# Minibinder variants against holo-[acyl-carrier-protein] synthase

The target is holo-[acyl-carrier-protein] synthase from Clostridium botulinum.

Target sequence: MIKGIGTDIVEIERIKKAIESNPNFINRFFTEKEIEYFKLRKFNANTISGNFAAKEAVSKALGSGFRGFGLMDIEVLRDELGKPIVNLSDKLYKMFNLDNYNIFISISHSNTDAIAYAIIEVI

Starting minibinder sequence: DEARARELLAAVVRVIRKYIRDPEFAEELAGAVRERGRTEPLEDVLLMVLDELFFARLKTDPDDPEERRRRAGFNAELNRDPAYAEVRRRRYQ

Computed backbone of the complex, before any changes:
Amino acid sequence: MIKGIGTDIVEIERIKKAIESNPNFINRFFTEKEIEYFKLRKFNANTISGNFAAKEAVSKALGSGFRGFGLMDIEVLRDELGKPIVNLSDKLYKMFNLDNYNIFISISHSNTDAIAYAIIEVI
Amino acid sequence: DEARARELLAAVVRVIRKYIRDPEFAEELAGAVRERGRTEPLEDVLLMVLDELFFARLKTDPDDPEERRRRAGFNAELNRDPAYAEVRRRRYQ
């Protein structure tokens, strides 16, 4: 059963400016594991923007915005083949009564924007 | 000290509703402030507000004159409170 779907688009230049102007931006919105991944990617603005858009897309797919949880409760990493994977905190499992679920995400970008789609399926 | 915290959180709710342009976002954030304000330390609630506002600004044109006026009004109201100003100062260091 599809629980929800979400999409988000963010301007890469605004993420780039946020990183340059706010030394705590990365630490406020991304987990340590995400930061380790960004470090390997030399903090490429495309990569960071993609993760940001993916977190927003998943949040929209859950259907409640940011009430009671933050972007750090949604962790976006990559598997060995480079495919995006999503981990949700225990807080989100309880909040949305997720016993068994699948999350499918896709991340793309152009020269100017990062776009993400998310589908949450409860089994 | 508890009464001062309640007064500041009430002011934050009023200022959110007054200055944030998107009414759905404003009511969700105000609701989160009221709910979390009952059980969480004042500083944690203020940090949530600052983070959510920062995130929302990534979705708006920073050069939009209406958005600039609203942000200036929001800051003018809340930066007068020393507790809010201190949390804001620590967050941006």

All structures and binding effects described here are predicted by computation, and none is measured in a laboratory.

## Helix 3 and the C-terminal helix

Round 1 changes the binder's Glu52 to Lys, Phe55 to Trp and Pro62 to Ala, and the variant is predicted to bind about as before. In the starting design, Glu52 on helix 3 lies against target Phe66, Phe55 meets target Phe29, Phe52 and Leu71, and Pro62, in a loop, grazes target Arg14. The variant cannot be placed reliably, so contacts do not explain the tie. The starting design stays.

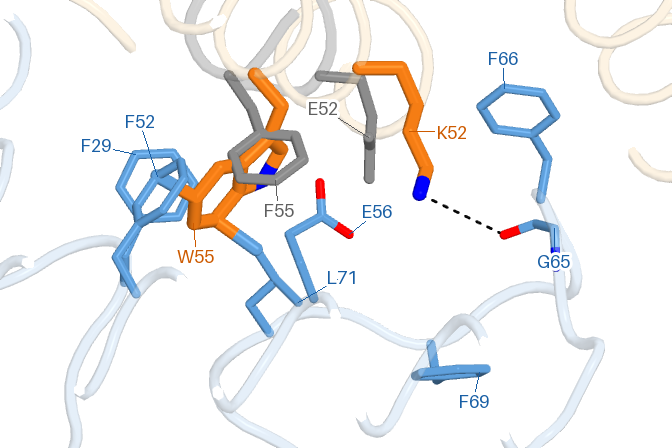
Phe55 to Trp and Glu52 to Lys, with old side chains gray, new ones orange, and target residues, including Phe29, Phe52 and Phe66, blue. These views use one predicted model apiece and draw its polar contacts as dashes; the text counts only contacts that most of the models share.

Round 2 changes Arg91 to Tyr on helix 5, and the predicted outcome is an improvement. Both side chains rest against target Arg28, but arginine brings two positive charges together. Tyrosine probably relieves that repulsion while preserving the packing, and it is carried forward.

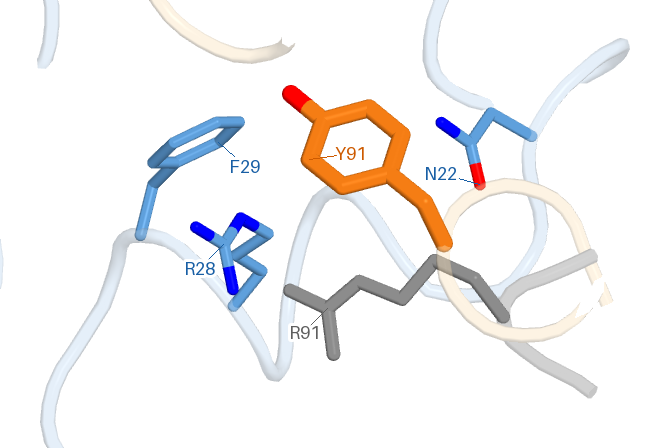
Arg91 to Tyr, beside target Asn22, Arg28 and Phe29.

In round 3, Met48 to Trp appears inconsequential for predicted binding. Methionine on helix 3 has no consistent partner, whereas tryptophan reaches target Phe66. Among other small changes, binder Arg36 loses a hydrogen bond to the backbone of target Arg67, which may offset the gain. Met48 stays.

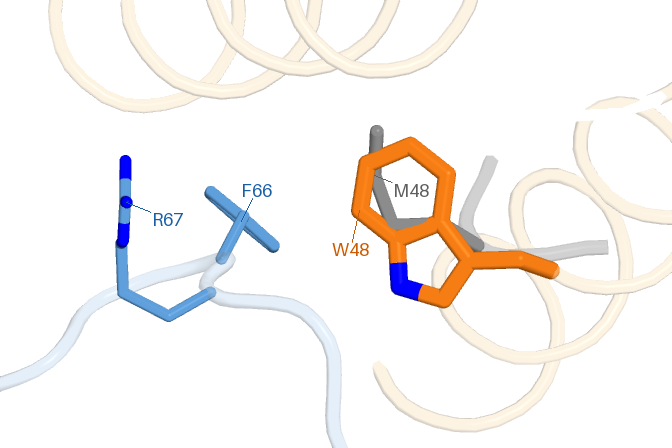
Met48 to Trp, beside target Phe66 and Arg67.

Judged against the best design so far, Lys59 to Ile in round 4 confers greatly diminished predicted binding. Lys59, at the end of helix 3, forms a salt bridge with target Asp8, although it also lies near target Lys60. Isoleucine cannot pair with a charge, and the variant has no dependable placement. The bridge seems to outweigh the nearby repulsion, and lysine is retained.

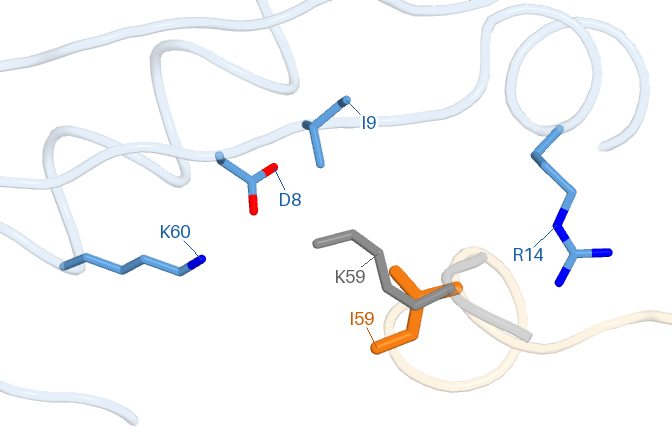
Lys59 to Ile, beside target Asp8, Ile9, Arg14 and Lys60.

With Leu47 to Glu, Asp51 to Pro and Tyr91 to Arg in round 5, the binder is expected to bind far more loosely. All three original residues face target Arg28: Leu47 brushes it, Asp51 forms a salt bridge with it and Tyr91 lies against it. The new arrangement is uncertain, but a lost bridge, a proline within helix 3 and renewed repulsion could each contribute. None is kept.

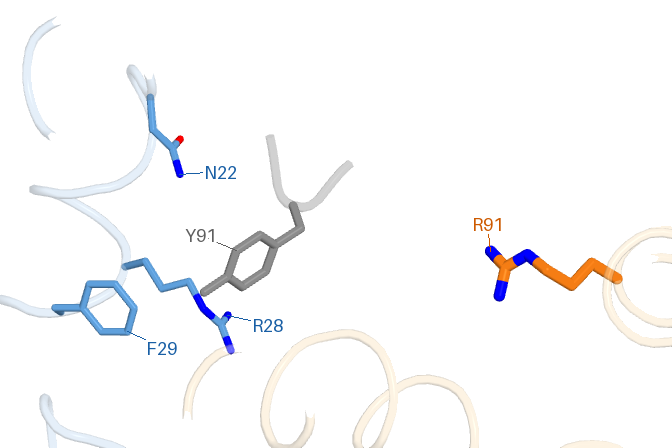
Tyr91 to Arg near target Asn22, Arg28 and Phe29, with the variant laid onto the earlier design's pose.

## The target's aromatic surface

Round 6 changes Leu29 to Lys, Leu47 to Phe and Glu52 to Ile, and the computed outcome is a decline. Leu29 on helix 2 and Glu52 both cover target Phe66, Glu52 also pairs with target Arg67, and Leu47 only skims target Arg28. The variant's position is unresolved. Placing a charge beside the aromatic ring or removing the salt bridge may be responsible, and the set is dropped.

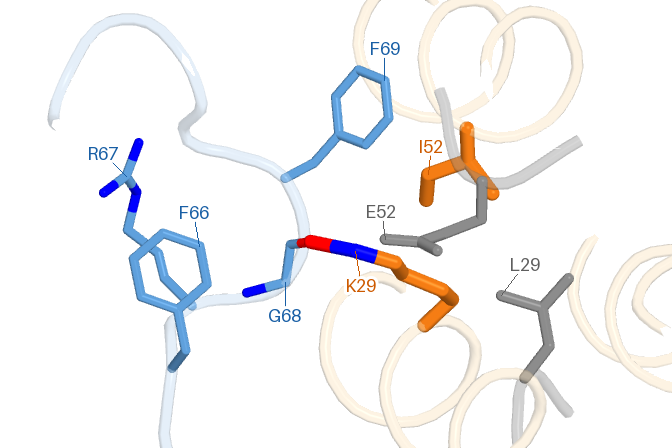
Glu52 to Ile and Leu29 to Lys, beside target Phe66, Arg67 and Phe69.

In round 7, Phe54 to Gln appears beneficial to predicted binding. The phenylalanine on helix 3 contacts target Ala18, Phe25 and Phe29. Glutamine still touches target Phe25 and adds a hydrogen bond to target Asn22, while binder Tyr91 gains a backbone hydrogen bond with target Asn24. A flexible amide plausibly suits this boundary between polar and aromatic surface. Gln54 is carried forward.

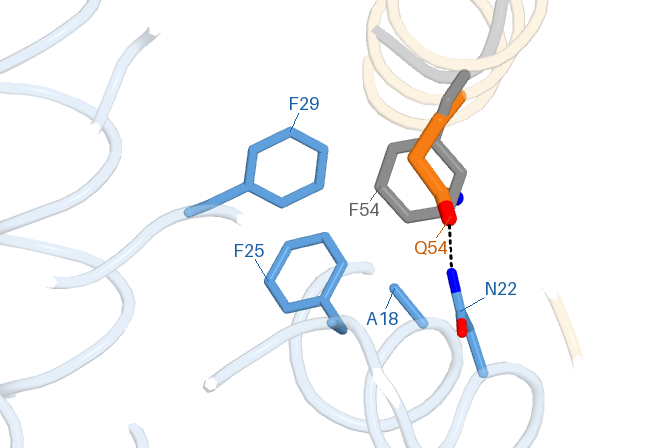
Phe54 to Gln, beside target Ala18, Asn22, Phe25 and Phe29.

Once Leu42 to Ala, Phe55 to Ile and Ala56 to Lys are introduced in round 8, the binder is predicted to bind far more tightly. Positions 42 and 56 make no lasting target contact before or after, and Ile55 meets target Phe29, Phe52 and Leu71 just as phenylalanine does. Binder Gln54 now reaches target Phe29, while binder Phe25 and Leu47 lose contact with target Phe66 and Arg28, respectively. The smaller isoleucine may let helix 3 seat better, but its effect cannot be separated from the other two. All three are carried forward.

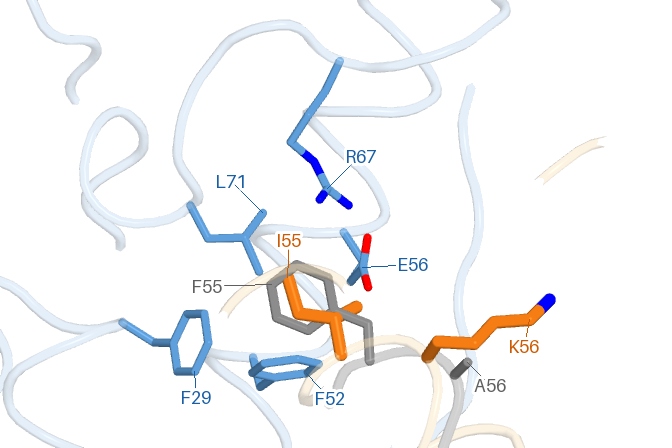
Phe55 to Ile and Ala56 to Lys, with target residues including Phe29, Phe52 and Leu71.

Round 9 changes Asp51 to Glu, Glu52 to Lys and Leu58 to Glu, and the predicted outcome is a steep decline. Asp51 and Glu52 pair with target Arg28 and Arg67, while Leu58 nestles among target Arg14, Ile15, Phe25 and Phe52. No reliable complex emerges. Reversing the charge facing target Arg67 and putting a carboxylate in a largely nonpolar pocket are both plausible costs, and the variant is set aside.

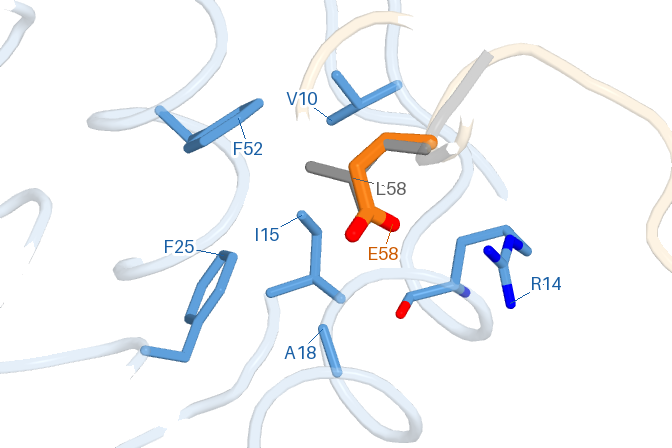
Leu58 to Glu, with target residues including Arg14, Ile15, Phe25 and Phe52.

## The outer helices

In round 10, Tyr91 to Asp appears detrimental to predicted binding. Aspartate keeps the backbone hydrogen bond with target Asn24 but gives up tyrosine's packing against target Asn22 and Arg28, and it forms no salt bridge with that arginine. Binder Leu47 and Tyr92 gain contact with target Arg28, while Gln93 loses its bond to target Asn24. A broad neutral ring seems more useful here than a short opposite charge, and Tyr91 stays.

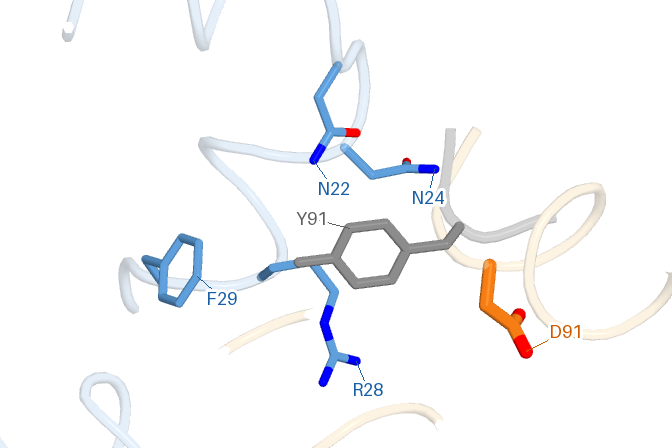
Tyr91 to Asp, beside target Asn22, Asn24, Arg28 and Phe29.

Compared with the best design so far, Val15 to Ala in round 11 confers no appreciable change in predicted binding. Neither side chain on helix 1 engages the target consistently, which fits the result. Valine remains.

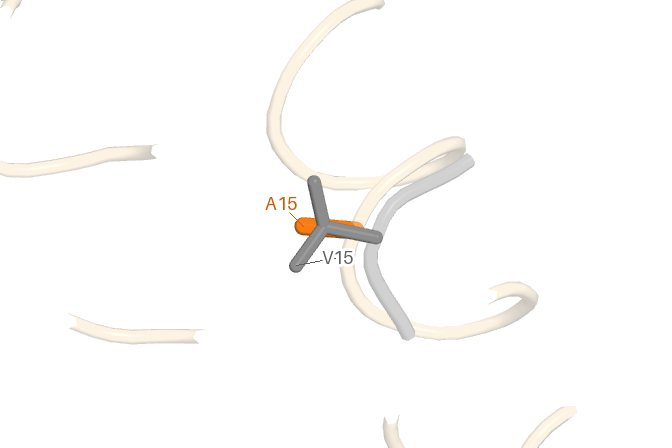
Val15 to Ala, with no target residue close enough to be drawn.

With Glu28 to Trp, Asp51 to Trp and Tyr92 to Val in round 12, the binder is expected to bind much more loosely. Beforehand, Glu28 on helix 2 lies over target Gly65 and Phe66, Asp51 engages target Arg28 and Phe29, and Tyr92 touches target Asn22. The new contacts cannot be assigned with confidence. Exchanging a salt bridge for a bulky ring is one possible cause, and none of the three is kept.

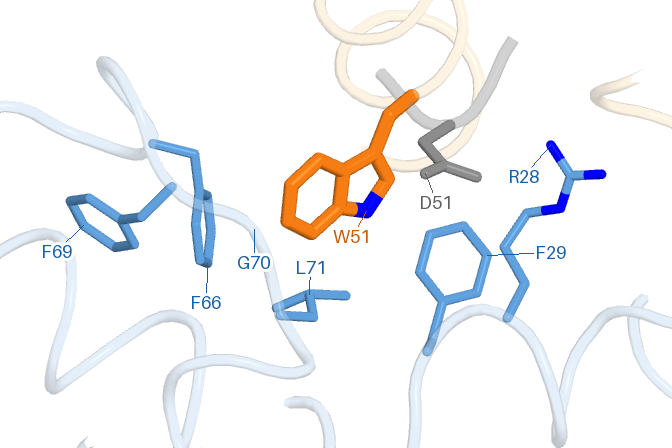
Asp51 to Trp, with target residues including Arg28, Phe29, Phe66 and Leu71.

## The pocket beside target Arg14

Round 13 changes Glu28 to Lys, Leu47 to Asp and Leu58 to Asn, and the computed outcome is a large decline. Glu28 borders target Gly65 and Phe66, Leu47 sits at the fringe of target Arg28, and Leu58 occupies the pocket lined by target Ile15, Phe25 and Phe52. Polar asparagine may fill that pocket poorly, although the placement is uncertain and the substitutions are not separated. The design is unchanged.

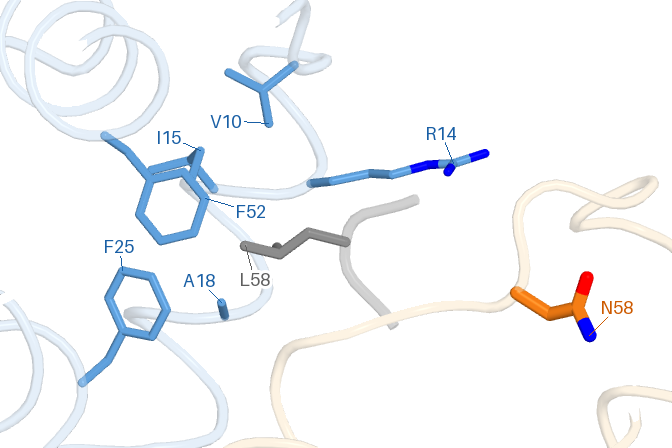
Leu58 to Asn near target Arg14, Ile15, Phe25 and Phe52, with the variant laid onto the earlier design's pose.

In round 14, Asp51 to Tyr, Leu58 to Gln and Lys59 to Ala together appear highly detrimental to predicted binding. The binder sits differently, with Tyr51 against target Phe29, Phe52 and Leu71 and no steady partner for Gln58 or Ala59. The new aromatic contacts apparently cannot make up for the vacated pocket and the lost salt bridges to target Arg28 and Asp8. The variant is dropped.

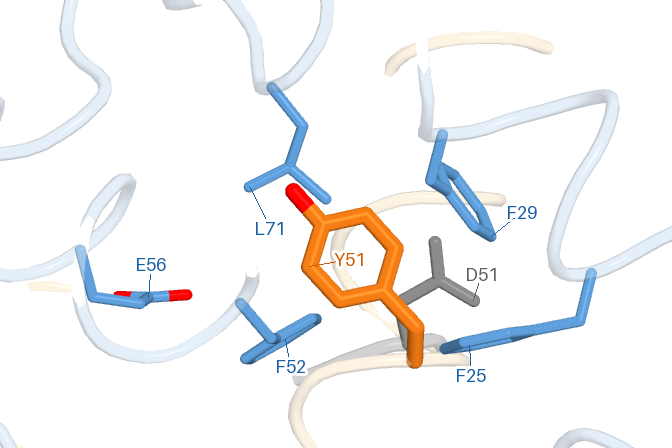
Asp51 to Tyr near target Phe29, Phe52 and Leu71, with the old binder laid onto the new pose.

Relative to the best design so far, Leu58 to Pro in round 15 confers much weaker predicted binding. Proline loses both the pocket contacts and the backbone hydrogen bond with target Arg14. The binder shifts, Gln54 and Ile55 leave target Phe29, and Glu52 approaches the like charge of target Glu56. Lost packing and distortion of helix 3 may both contribute. Leu58 stays.

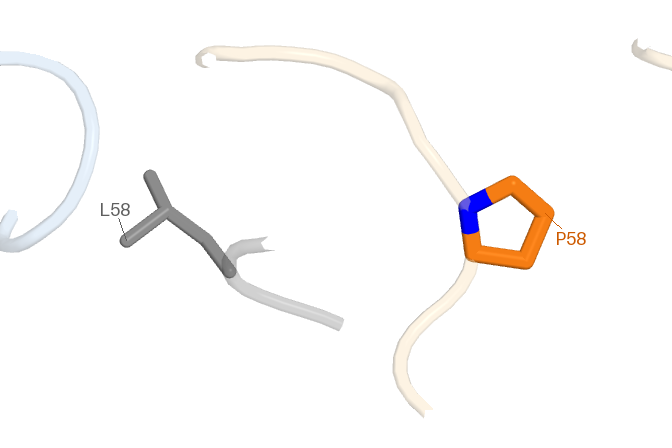
Leu58 to Pro, with the old binder laid onto the new pose and no target residue close enough to be drawn.

## The rim around target Asn22

Once Gln54 to Tyr is introduced in round 16, the binder is predicted to bind more loosely. Tyrosine touches target Ala18, Asn22, Phe25 and Phe29 but lacks glutamine's hydrogen bond. Binder Leu58 loses target Ile15 and Phe25, and Lys59 loses its bond to the backbone of target Ile9 while gaining a salt bridge with target Glu56. As with phenylalanine, a ring here may hinder the seating of helix 3. Gln54 is retained.

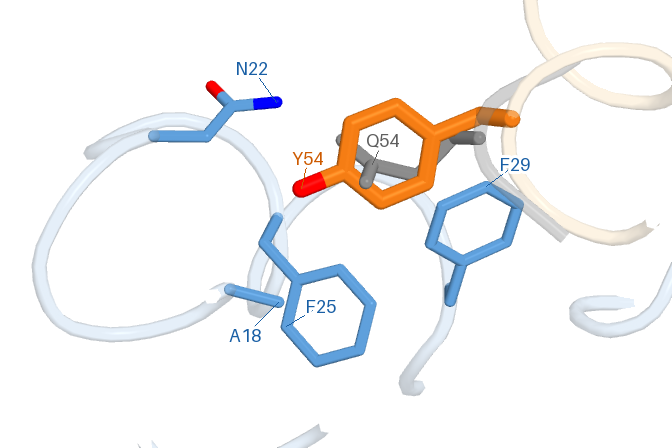
Gln54 to Tyr, beside target Ala18, Asn22, Phe25 and Phe29.

Round 17 changes Tyr91 to Arg, and the predicted outcome is a sharp decline. Arginine keeps the backbone bond with target Asn24 but no longer contacts target Asn22, and it again sets a positive charge against target Arg28. Binder Lys59 also loses its bond to target Ile9. The result supports the repulsion inferred in round 2, and tyrosine stays.

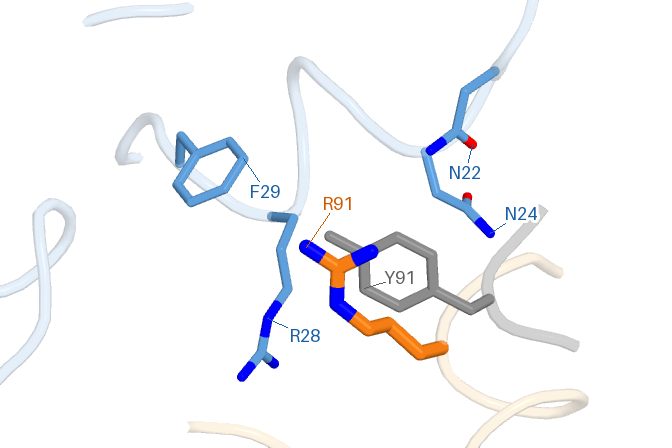
Tyr91 to Arg, beside target Asn22, Asn24, Arg28 and Phe29.

## The whole interface

The best design overall comes from round 8 and is predicted to bind far better than the start. It carries Leu42 to Ala, Phe54 to Gln, Phe55 to Ile, Ala56 to Lys and Arg91 to Tyr.

Final sequence: DEARARELLAAVVRVIRKYIRDPEFAEELAGAVRERGRTEPAEDVLLMVLDELQIKRLKTDPDDPEERRRRAGFNAELNRDPAYAEVRRRYYQ

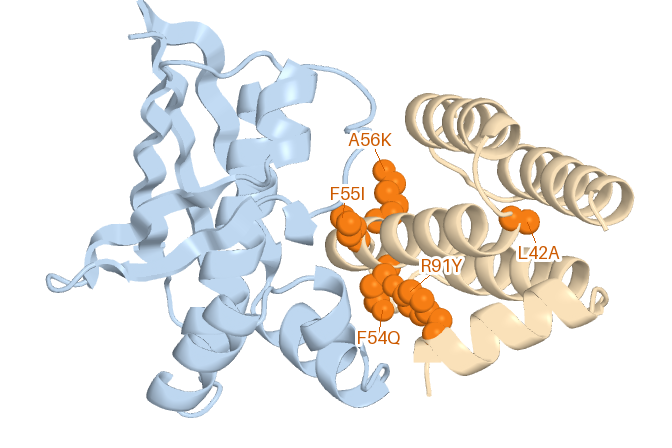
The final complex, with the target pale blue, the binder pale orange and the side chains that differ from the start as orange spheres.

The predictions favor an interface carried by helix 3, with aliphatic Ile55 and Leu58 on the nonpolar surface around target Phe52. Around them, acidic Asp51 and Glu52 pair with target Arg28 and Arg67, basic Lys59 pairs with target Asp8, and helix 2 helps cover target Phe66. Single substitutions support Leu58 and Lys59, whereas the evidence for positions 51, 52 and 55 comes only from combinations, one of which alters both 52 and 55 without a net cost.

At the rim, the predictions favor a hydrogen-bonding amide over an aromatic ring at binder position 54, and a neutral aromatic ring over either charge at 91. They disfavor proline in helix 3, loss of the lysine at 59, and combinations that replace Asp51 or put a polar side chain at 58.